Nanobody mutations at the surface of a PAS fold-containing protein

The target is a PAS fold-containing protein from Cytophagales, or possibly one domain of it: MEVNAQQQLLKLLPLFHRSPVAMARVDAQGFIHQLNPKAVQLMMPMVAHLGLSGDNLLDTLTGFLPSVGRAVTNFKPEFGMIIEQEPYRIRLMIDSTLIERQFSLTVEKISSDSLLIFFEDLTDLLTKVNLLHQRS

The starting binder is a nanobody (VHH) of 120 residues: QVQLVESGGGMVQPGGSLRLSCAASGFTFSDEDMSWVRRAPGKGPEWVSYIFAIGGPKIYADSVKGRFTISRDNAKNTLYLQMNSLKPEDTALYYCARHASEGRRLRLYWGQGTQVTVSS

In silico complex, binder last:
């Protein structure tokens, strides 16, 4: 990597690291290559619950959301948007407590061997929207 | 040969402090993200904190945020966890964990653990 390219990469790092949207890059089989901090934060409870074997994000997502797995499998073009800001409800049992979160999920194929996955937890936003409605 | 050796555990009263250390060897420590994971008696693993290899923010579980601080010294190949305001529910075996990049995949490896016991 040339020195100039390294300097440009360092300028981009804060954008990736400080994003409020969880971002992951996975390979064509779903194995994780990169996670930003928000993605790490959202995945920590699930990785701990699964005993440290959560290295395949597509398999994990497909387990909760089978339609995501089908959409990825059925997408034949070399690149493009597979899922665009689709809302999903995910229910997890963690320590005998049912946790329900609502997510916006985006899946984009960027090459034959790479997918970008964006997910955003909407639960707190939806709570704030409900509070604003109650005030009006 | 990859080794992660945790130390610094012990018994402490509620409200006390401990500093955990993890000596790493057998891999390029400065290239890898690291984390702390704990296991309380009778429970599964709980991820405590995460630190990026390069410059990223430090990430904490909600249960420890504001009380625990993760840090690393790449020159000494050592990971740290400063634990303040300890509570009985922090009693656990604490593991240092590496997020290894193997074949472009992230894999988690962990050490033997160091016991932290918080009791009056």
């Amino acid at each position: 990597m040339e020195v100039n390219a390294q300097q440009q990469l360092l300028k981009l790092l804060p954008l990736f690291h400080r994003s409020p949207v969880a971002m992951a890059r996975v390979d064509a089989q779903g194995f994780i290559h990169q996670l930003n901090p928000k993605a790490v934060q959202l995945m920590m409870p699930m990785v701990a619950h699964l005993g440290l074997s959560g290295d395949n994000l597509l398999d994990t997502l497909t387990g909760f959301l089978p339609s995501v797995g089908r959409a990825v499998t059925n997408f034949k073009p070399e690149f493009g948007m597979i899922i665009e800001q689709e809302p999903y409800r995910i229910r997890l049992m963690i320590d005998s407590t049912l946790i329900e979160r609502q997510f916006s999920l985006t899946v984009e194929k960027i090459s034959s061997d790479s997918l970008l996955i964006f997910f955003e937890d909407l639960t707190d936003l939806l709570t704030k929207v409900n509070l604003l409605h109650q005030r009006s | 040969q990859v080794q992660l050796v945790e130390s610094g555990g012990g018994m402490v009263q509620p409200g006390g402090s401990l500093r955990l250390s993890c000596a790493a060897s057998g891999f390029t420590f400065s290239d890898e993200d690291m984390s702390w994971v704990r296991r309380a008696p009778g429970k599964g693993p709980e991820w405590v904190s995460y630190i990026f290899a390069i410059g990223g923010p430090k990430i904490y579980a909600d249960s420890v945020k504001g009380r625990f601080t993760i840090s690393r010294d790449n020159a000494k190949n050592t990971l740290y966890l400063q634990m303040n305001s300890l509570k009985p529910e922090d009693t656990a075996l604490y593991y240092c964990a590496r997020h290894a990049s193997e074949g472009r995949r992230l894999r988690l490896y962990w050490g033997q653990g160091t016991q932290v016991t918080v009791s009056s």

Residues are numbered sequentially along each chain, without an antibody numbering scheme. Nothing here rests on a binding measurement, as every structure and outcome is computed.

The site has two parts. On the target's helical side, the binder's CDR2 sets Tyr50 against Val40, Phe52 against Asn36 and Pro37, Ile54 against Leu13, Pro57 against His17 and Pro37, and Ile59 against Pro37 and Gln41. Framework Trp47 rests on target Met44. CDR3 follows a stretch of loop and strand, where binder Arg104, Arg105 and Leu106 meet target His33, Phe31 and Ile32, respectively. Each mutant is made from the best design so far, the incumbent, and compared with it.

1. Arg105→Glu, in CDR3, underperforms in silico. The arginine lies against target Phe31, whereas the mutant cannot be placed on the target with confidence. Glutamate is shorter and opposite in charge, and either difference could matter. The starting design remains the incumbent.

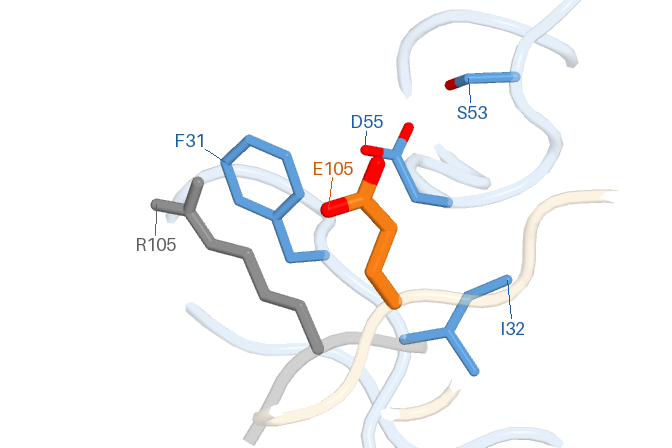
Arg105→Glu near target Phe31, Ile32, Ser53 and Asp55, with the old side chain in gray, the new one in orange and target residues in blue. These views use one predicted model apiece and draw its polar contacts as dashes; the discussion ignores those that don't recur across predictions.

2. With Gly56→Arg, in CDR2, computed binding goes down. The glycine has no steady contact with the target and the mutant has no reliable pose, so contacts do not explain the loss. The loop may need glycine's small size or backbone freedom.

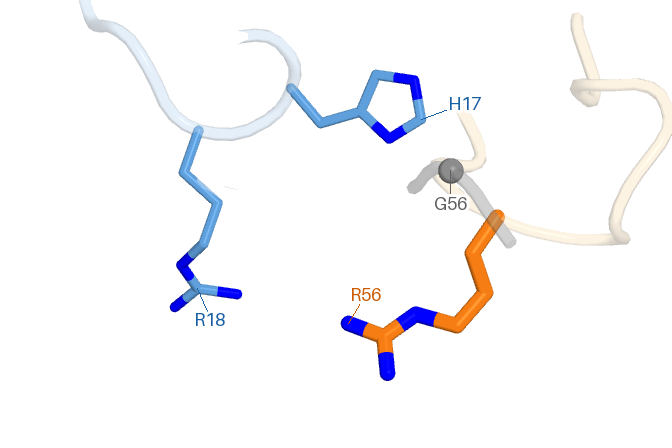
Gly56→Arg laid onto the earlier design's pose, beside target His17 and Arg18.

3. Phe52→Trp, in CDR2, is predicted to be very harmful. Phenylalanine sits against target Asn36 and Pro37, at the start of a helix, and with tryptophan no convincing complex forms. The larger ring is probably too bulky for this space.

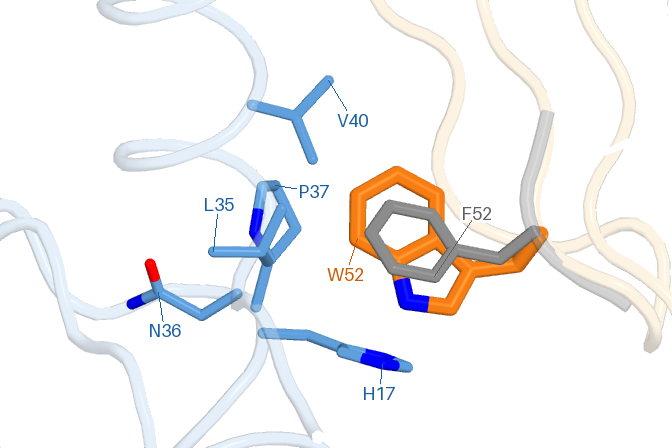
Phe52→Trp laid onto the earlier design's pose, among target His17, Leu35, Asn36, Pro37 and Val40.

4. Leu106→Ile, in CDR3, leaves predicted binding about the same. Both residues touch target Ile32 and share a main-chain hydrogen bond with it, and isoleucine also reaches His33. A bond between backbones can survive a side-chain swap, which may explain the tolerance. The incumbent keeps leucine.

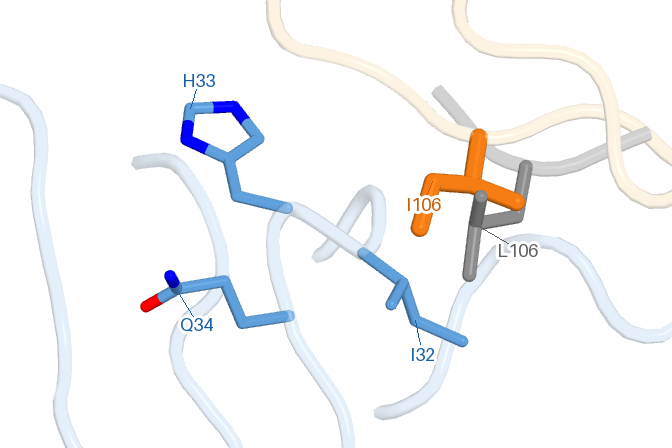
Leu106→Ile with target Ile32, His33 and Gln34.

5. Leu106→Ser is predicted to be harmless, though no improvement, and is not kept. Serine gives up leucine's packing against target Ile32, but hydrogen-bonds to that residue's backbone and touches Phe31 and His33. Elsewhere, a backbone hydrogen bond forms between binder Leu108 and target Asp55, while the one between binder Arg104 and target His33 disappears. Position 106 apparently does not need a hydrophobic side chain.

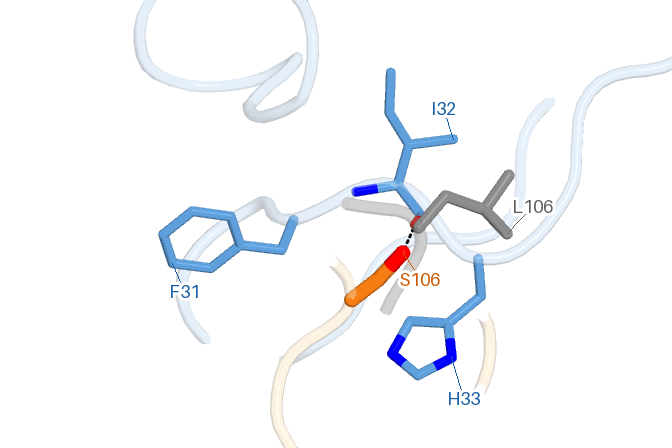
Leu106→Ser with target Phe31, Ile32 and His33, the old binder laid onto the new pose.

6. Pro57→Thr, in CDR2, outperforms the incumbent in silico and replaces it. Proline rests against target His17 and Pro37. Threonine keeps the Pro37 contact and makes a hydrogen bond to His17. A small hydroxyl-bearing side chain plausibly suits a spot between a polar ring and a nonpolar one, although releasing proline's backbone constraint may also help.

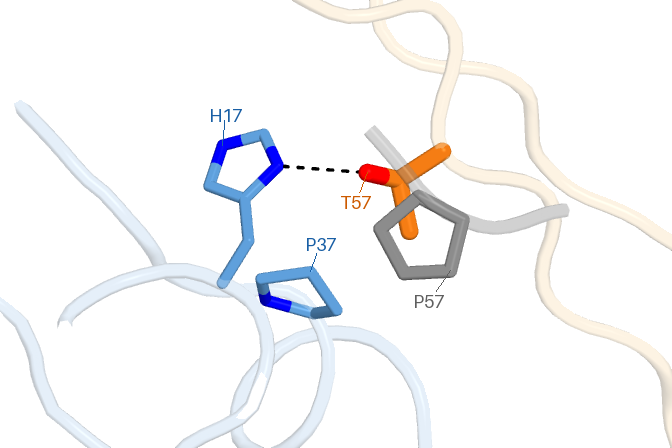
Pro57→Thr with target His17 and Pro37.

7. Predicted binding is weaker with Tyr50→Met, in CDR2. Methionine still touches target Val40, but other contacts fall away: binder Trp47 with target Pro45, binder Phe52 with target Val40, and binder Ile59 with target Gln41. This suggests that the rigid tyrosine ring supports the surrounding interface in a way that a flexible chain does not.

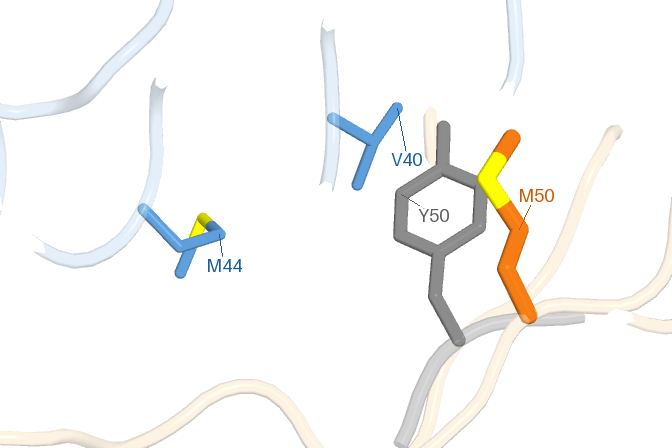
Tyr50→Met with target Val40 and Met44.

8. Arg104→Asp, in CDR3, lowers computed binding. Aspartate retains arginine's packing and backbone hydrogen bond with target His33, and adds a further hydrogen bond to it and a salt bridge with target Arg25. These contacts do not account for the result. One possibility is that stripping water from the carboxylate costs more than its new partners repay.

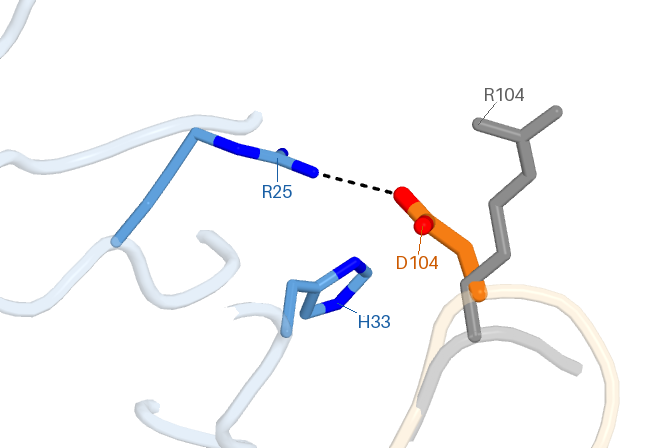
Arg104→Asp with target Arg25 and His33.

9. Arg107→Tyr, in CDR3, underperforms by a wide margin in silico. Arginine only grazes target Asp55, yet the mutant has no dependable placement. So slight a contact hardly explains the drop. Arginine may contribute longer-range attraction to the aspartate, or help shape CDR3.

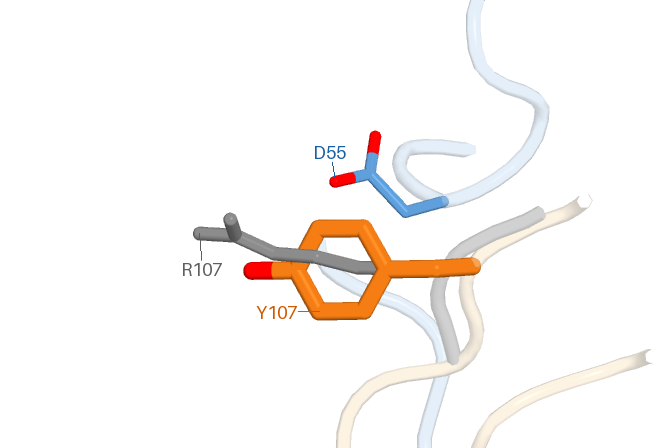
Arg107→Tyr with target Asp55.

10. Ile59→Phe, in CDR2, makes predicted binding far weaker. Isoleucine fits against target Pro37 and Gln41, one helical turn apart, while the mutant's position is uncertain. Hydrophobicity alone seems insufficient here, and a broad, flat ring may not fit where a compact branched chain does.

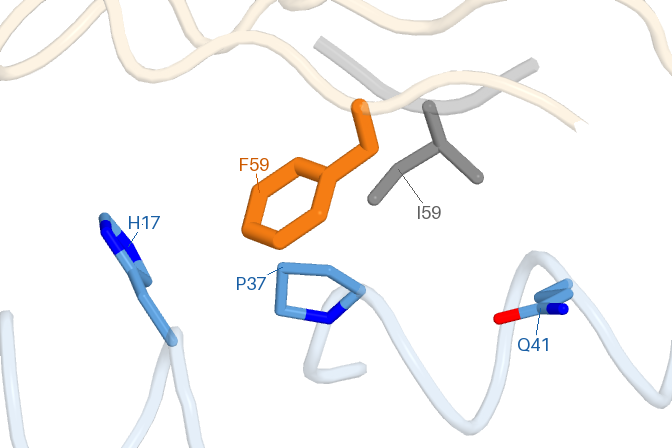
Ile59→Phe with target His17, Pro37 and Gln41.

11. With Ile59→Pro, computed binding goes down sharply. No trustworthy arrangement replaces isoleucine's fit against target Pro37 and Gln41. Proline has less reach, lacks a backbone NH and restricts the chain, so it could disturb both the packing and the binder's local fold.

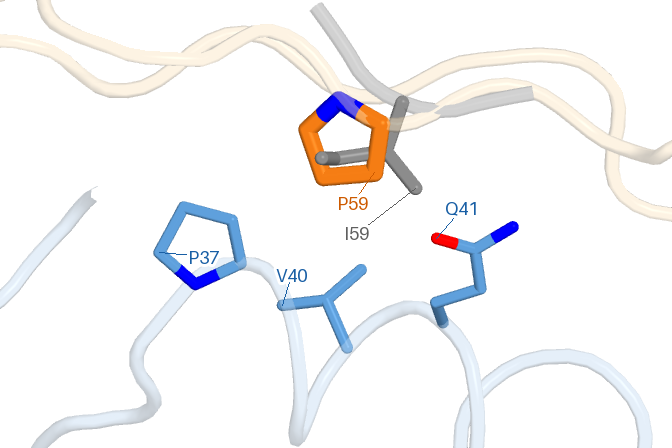
Ile59→Pro with target Pro37, Val40 and Gln41.

12. Phe52→Leu is predicted to do severe harm. In the current incumbent, the ring touches target His17, Asn36, Pro37 and Val40, and the leucine mutant finds no well-defined pose. Since both a smaller aliphatic chain and the larger tryptophan fare so badly, this space appears closely matched to phenylalanine.

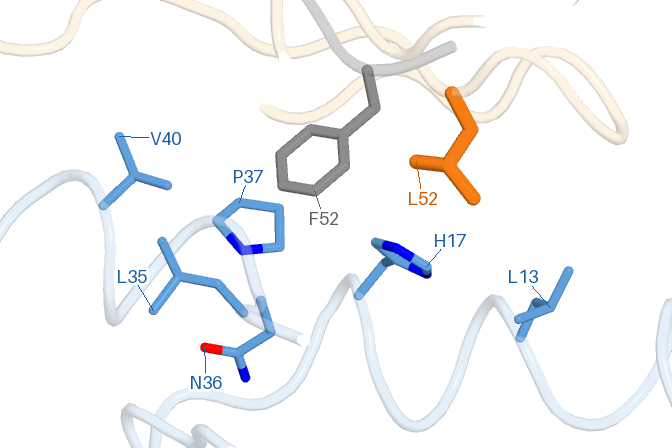
Phe52→Leu among target Leu13, His17, Leu35, Asn36, Pro37 and Val40.

13. The Leu106→Glu mutant underperforms in silico. Leucine's packing and main-chain hydrogen bond with target Ile32 are gone, and glutamate merely brushes target Asp55. Binder Arg104 lets go of target His33, while binder Glu102 gains a hydrogen bond to target Gln34. Because isoleucine and serine are tolerated, the likely trouble is negative charge near Asp55, which may displace CDR3.

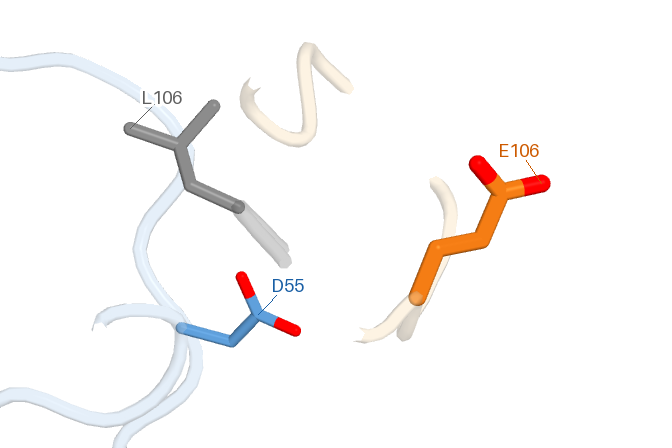
Leu106→Glu with target Asp55, the old binder laid onto the new pose.

14. Leu108→Gln, in CDR3, is predicted to be helpful, and joins Thr57 in the incumbent. Leucine scarcely reaches target Ser53, whereas glutamine hydrogen-bonds to its backbone, and an amide is a natural partner for a loop's main chain. Binder Pro45, Glu46 and Ile59 also gain contacts with target Gly51, Ala48 and Met44, respectively. In exchange, binder Trp47 loses touch with target Pro45, Thr57 loses its hydrogen bond to target His17, and Arg104 its backbone bond to target His33. The gain may reflect this wider resettling as well as the new bond.

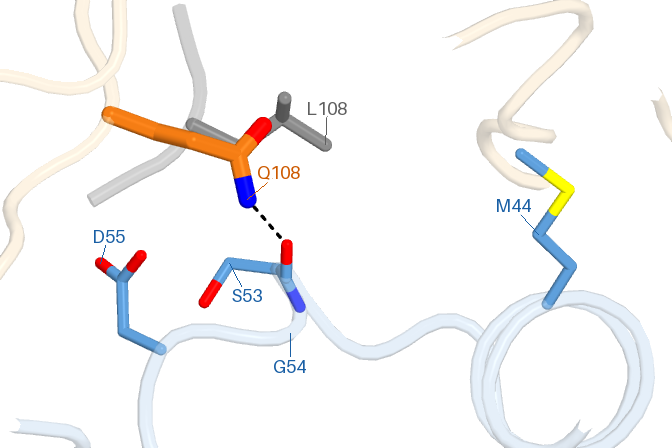
Leu108→Gln with target Met44, Ser53, Gly54 and Asp55.

15. With Gly55→Glu, in CDR2, computed binding goes up, and the mutant becomes the incumbent. Glycine makes no lasting contact, but glutamate forms a salt bridge with target Arg18. Pairing with this positive charge on a helix probably outweighs the lost contact between binder Pro45 and target Gly51.

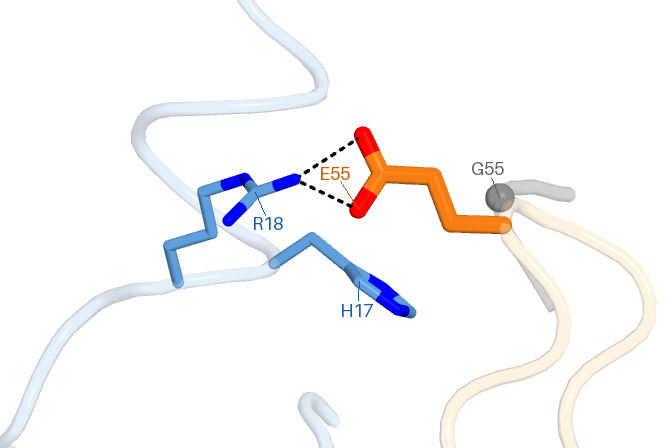
Gly55→Glu with target His17 and Arg18.

16. Predicted binding is much weaker after Tyr50→Gly. The side chain that covers target Val40 is removed altogether, and the complex can no longer be modelled with confidence. Tyrosine, methionine and glycine thus rank in that order, as would be expected if this position needs bulk and benefits from a ring.

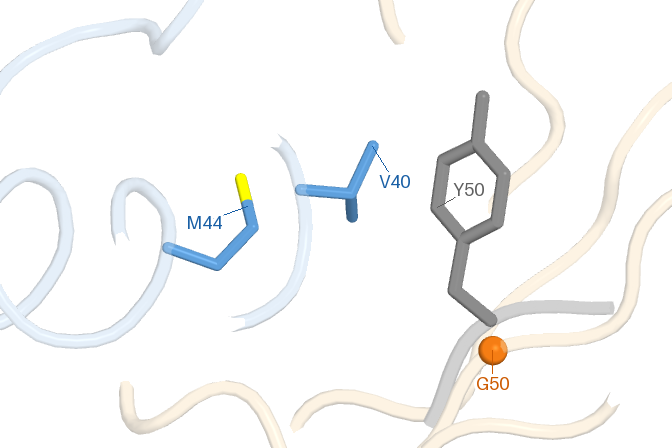
Tyr50→Gly with target Val40 and Met44.

17. Leu106→Arg performs about level with the incumbent in silico and is not carried forward. Arginine preserves leucine's main-chain hydrogen bond with target Ile32 and adds packing against Ile32 and His33, while binder Gln108 gains a backbone hydrogen bond to target Asp55. The additions bring no clear benefit. Every tolerated residue at 106 bonds to the Ile32 backbone, which suggests that this link matters more than side-chain packing.

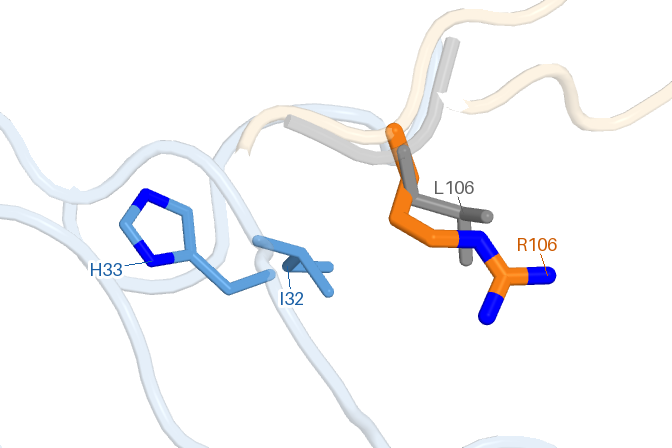
Leu106→Arg with target Ile32 and His33.

The best design overall carries Gly55→Glu/Pro57→Thr/Leu108→Gln. It far outperforms the starting nanobody in silico, and its interface is predicted with confidence.

Its sequence is: QVQLVESGGGMVQPGGSLRLSCAASGFTFSDEDMSWVRRAPGKGPEWVSYIFAIEGTKIYADSVKGRFTISRDNAKNTLYLQMNSLKPEDTALYYCARHASEGRRLRQYWGQGTQVTVSS

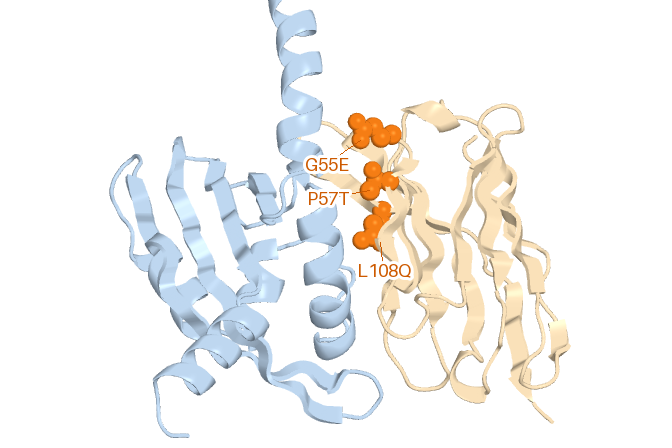
The whole final complex, with the target in pale blue, the binder in pale orange and the side chains that differ from the start as orange spheres.

On the target's helical side, the predictions favor a closely fitted, mostly nonpolar surface. Binder Phe52 sits among target His17, Asn36, Pro37 and Val40, binder Tyr50 covers Val40, and binder Ile59 runs along the helix from Pro37 to Met44. These positions appear to carry the interface, calling for a phenyl ring at 52, a bulky aromatic at 50 and a branched aliphatic chain at 59. Binder Trp47 and Ile54 extend the surface, though no mutant tests them.

Around that core, the predictions favor polar side chains with a matching partner: glutamate at 55 for target Arg18, glutamine at 108 for the backbone of target Ser53, and threonine at 57 for target His17, a hydrogen bond that is present in the final model. They also favor keeping the CDR3 arginines at 104, 105 and 107. In the final complex, Arg104 forms a salt bridge with target Asp113, and Arg105 with target Asp27. Position 106 accepts varied side chains, seemingly as long as it stays bonded to the backbone of target Ile32.

The changes to avoid, by the same predictions, are resizing Phe52, trimming Tyr50, placing phenylalanine or proline at 59, replacing Gly56 with arginine or Arg107 with tyrosine, and putting an acidic residue at 104, 105 or 106.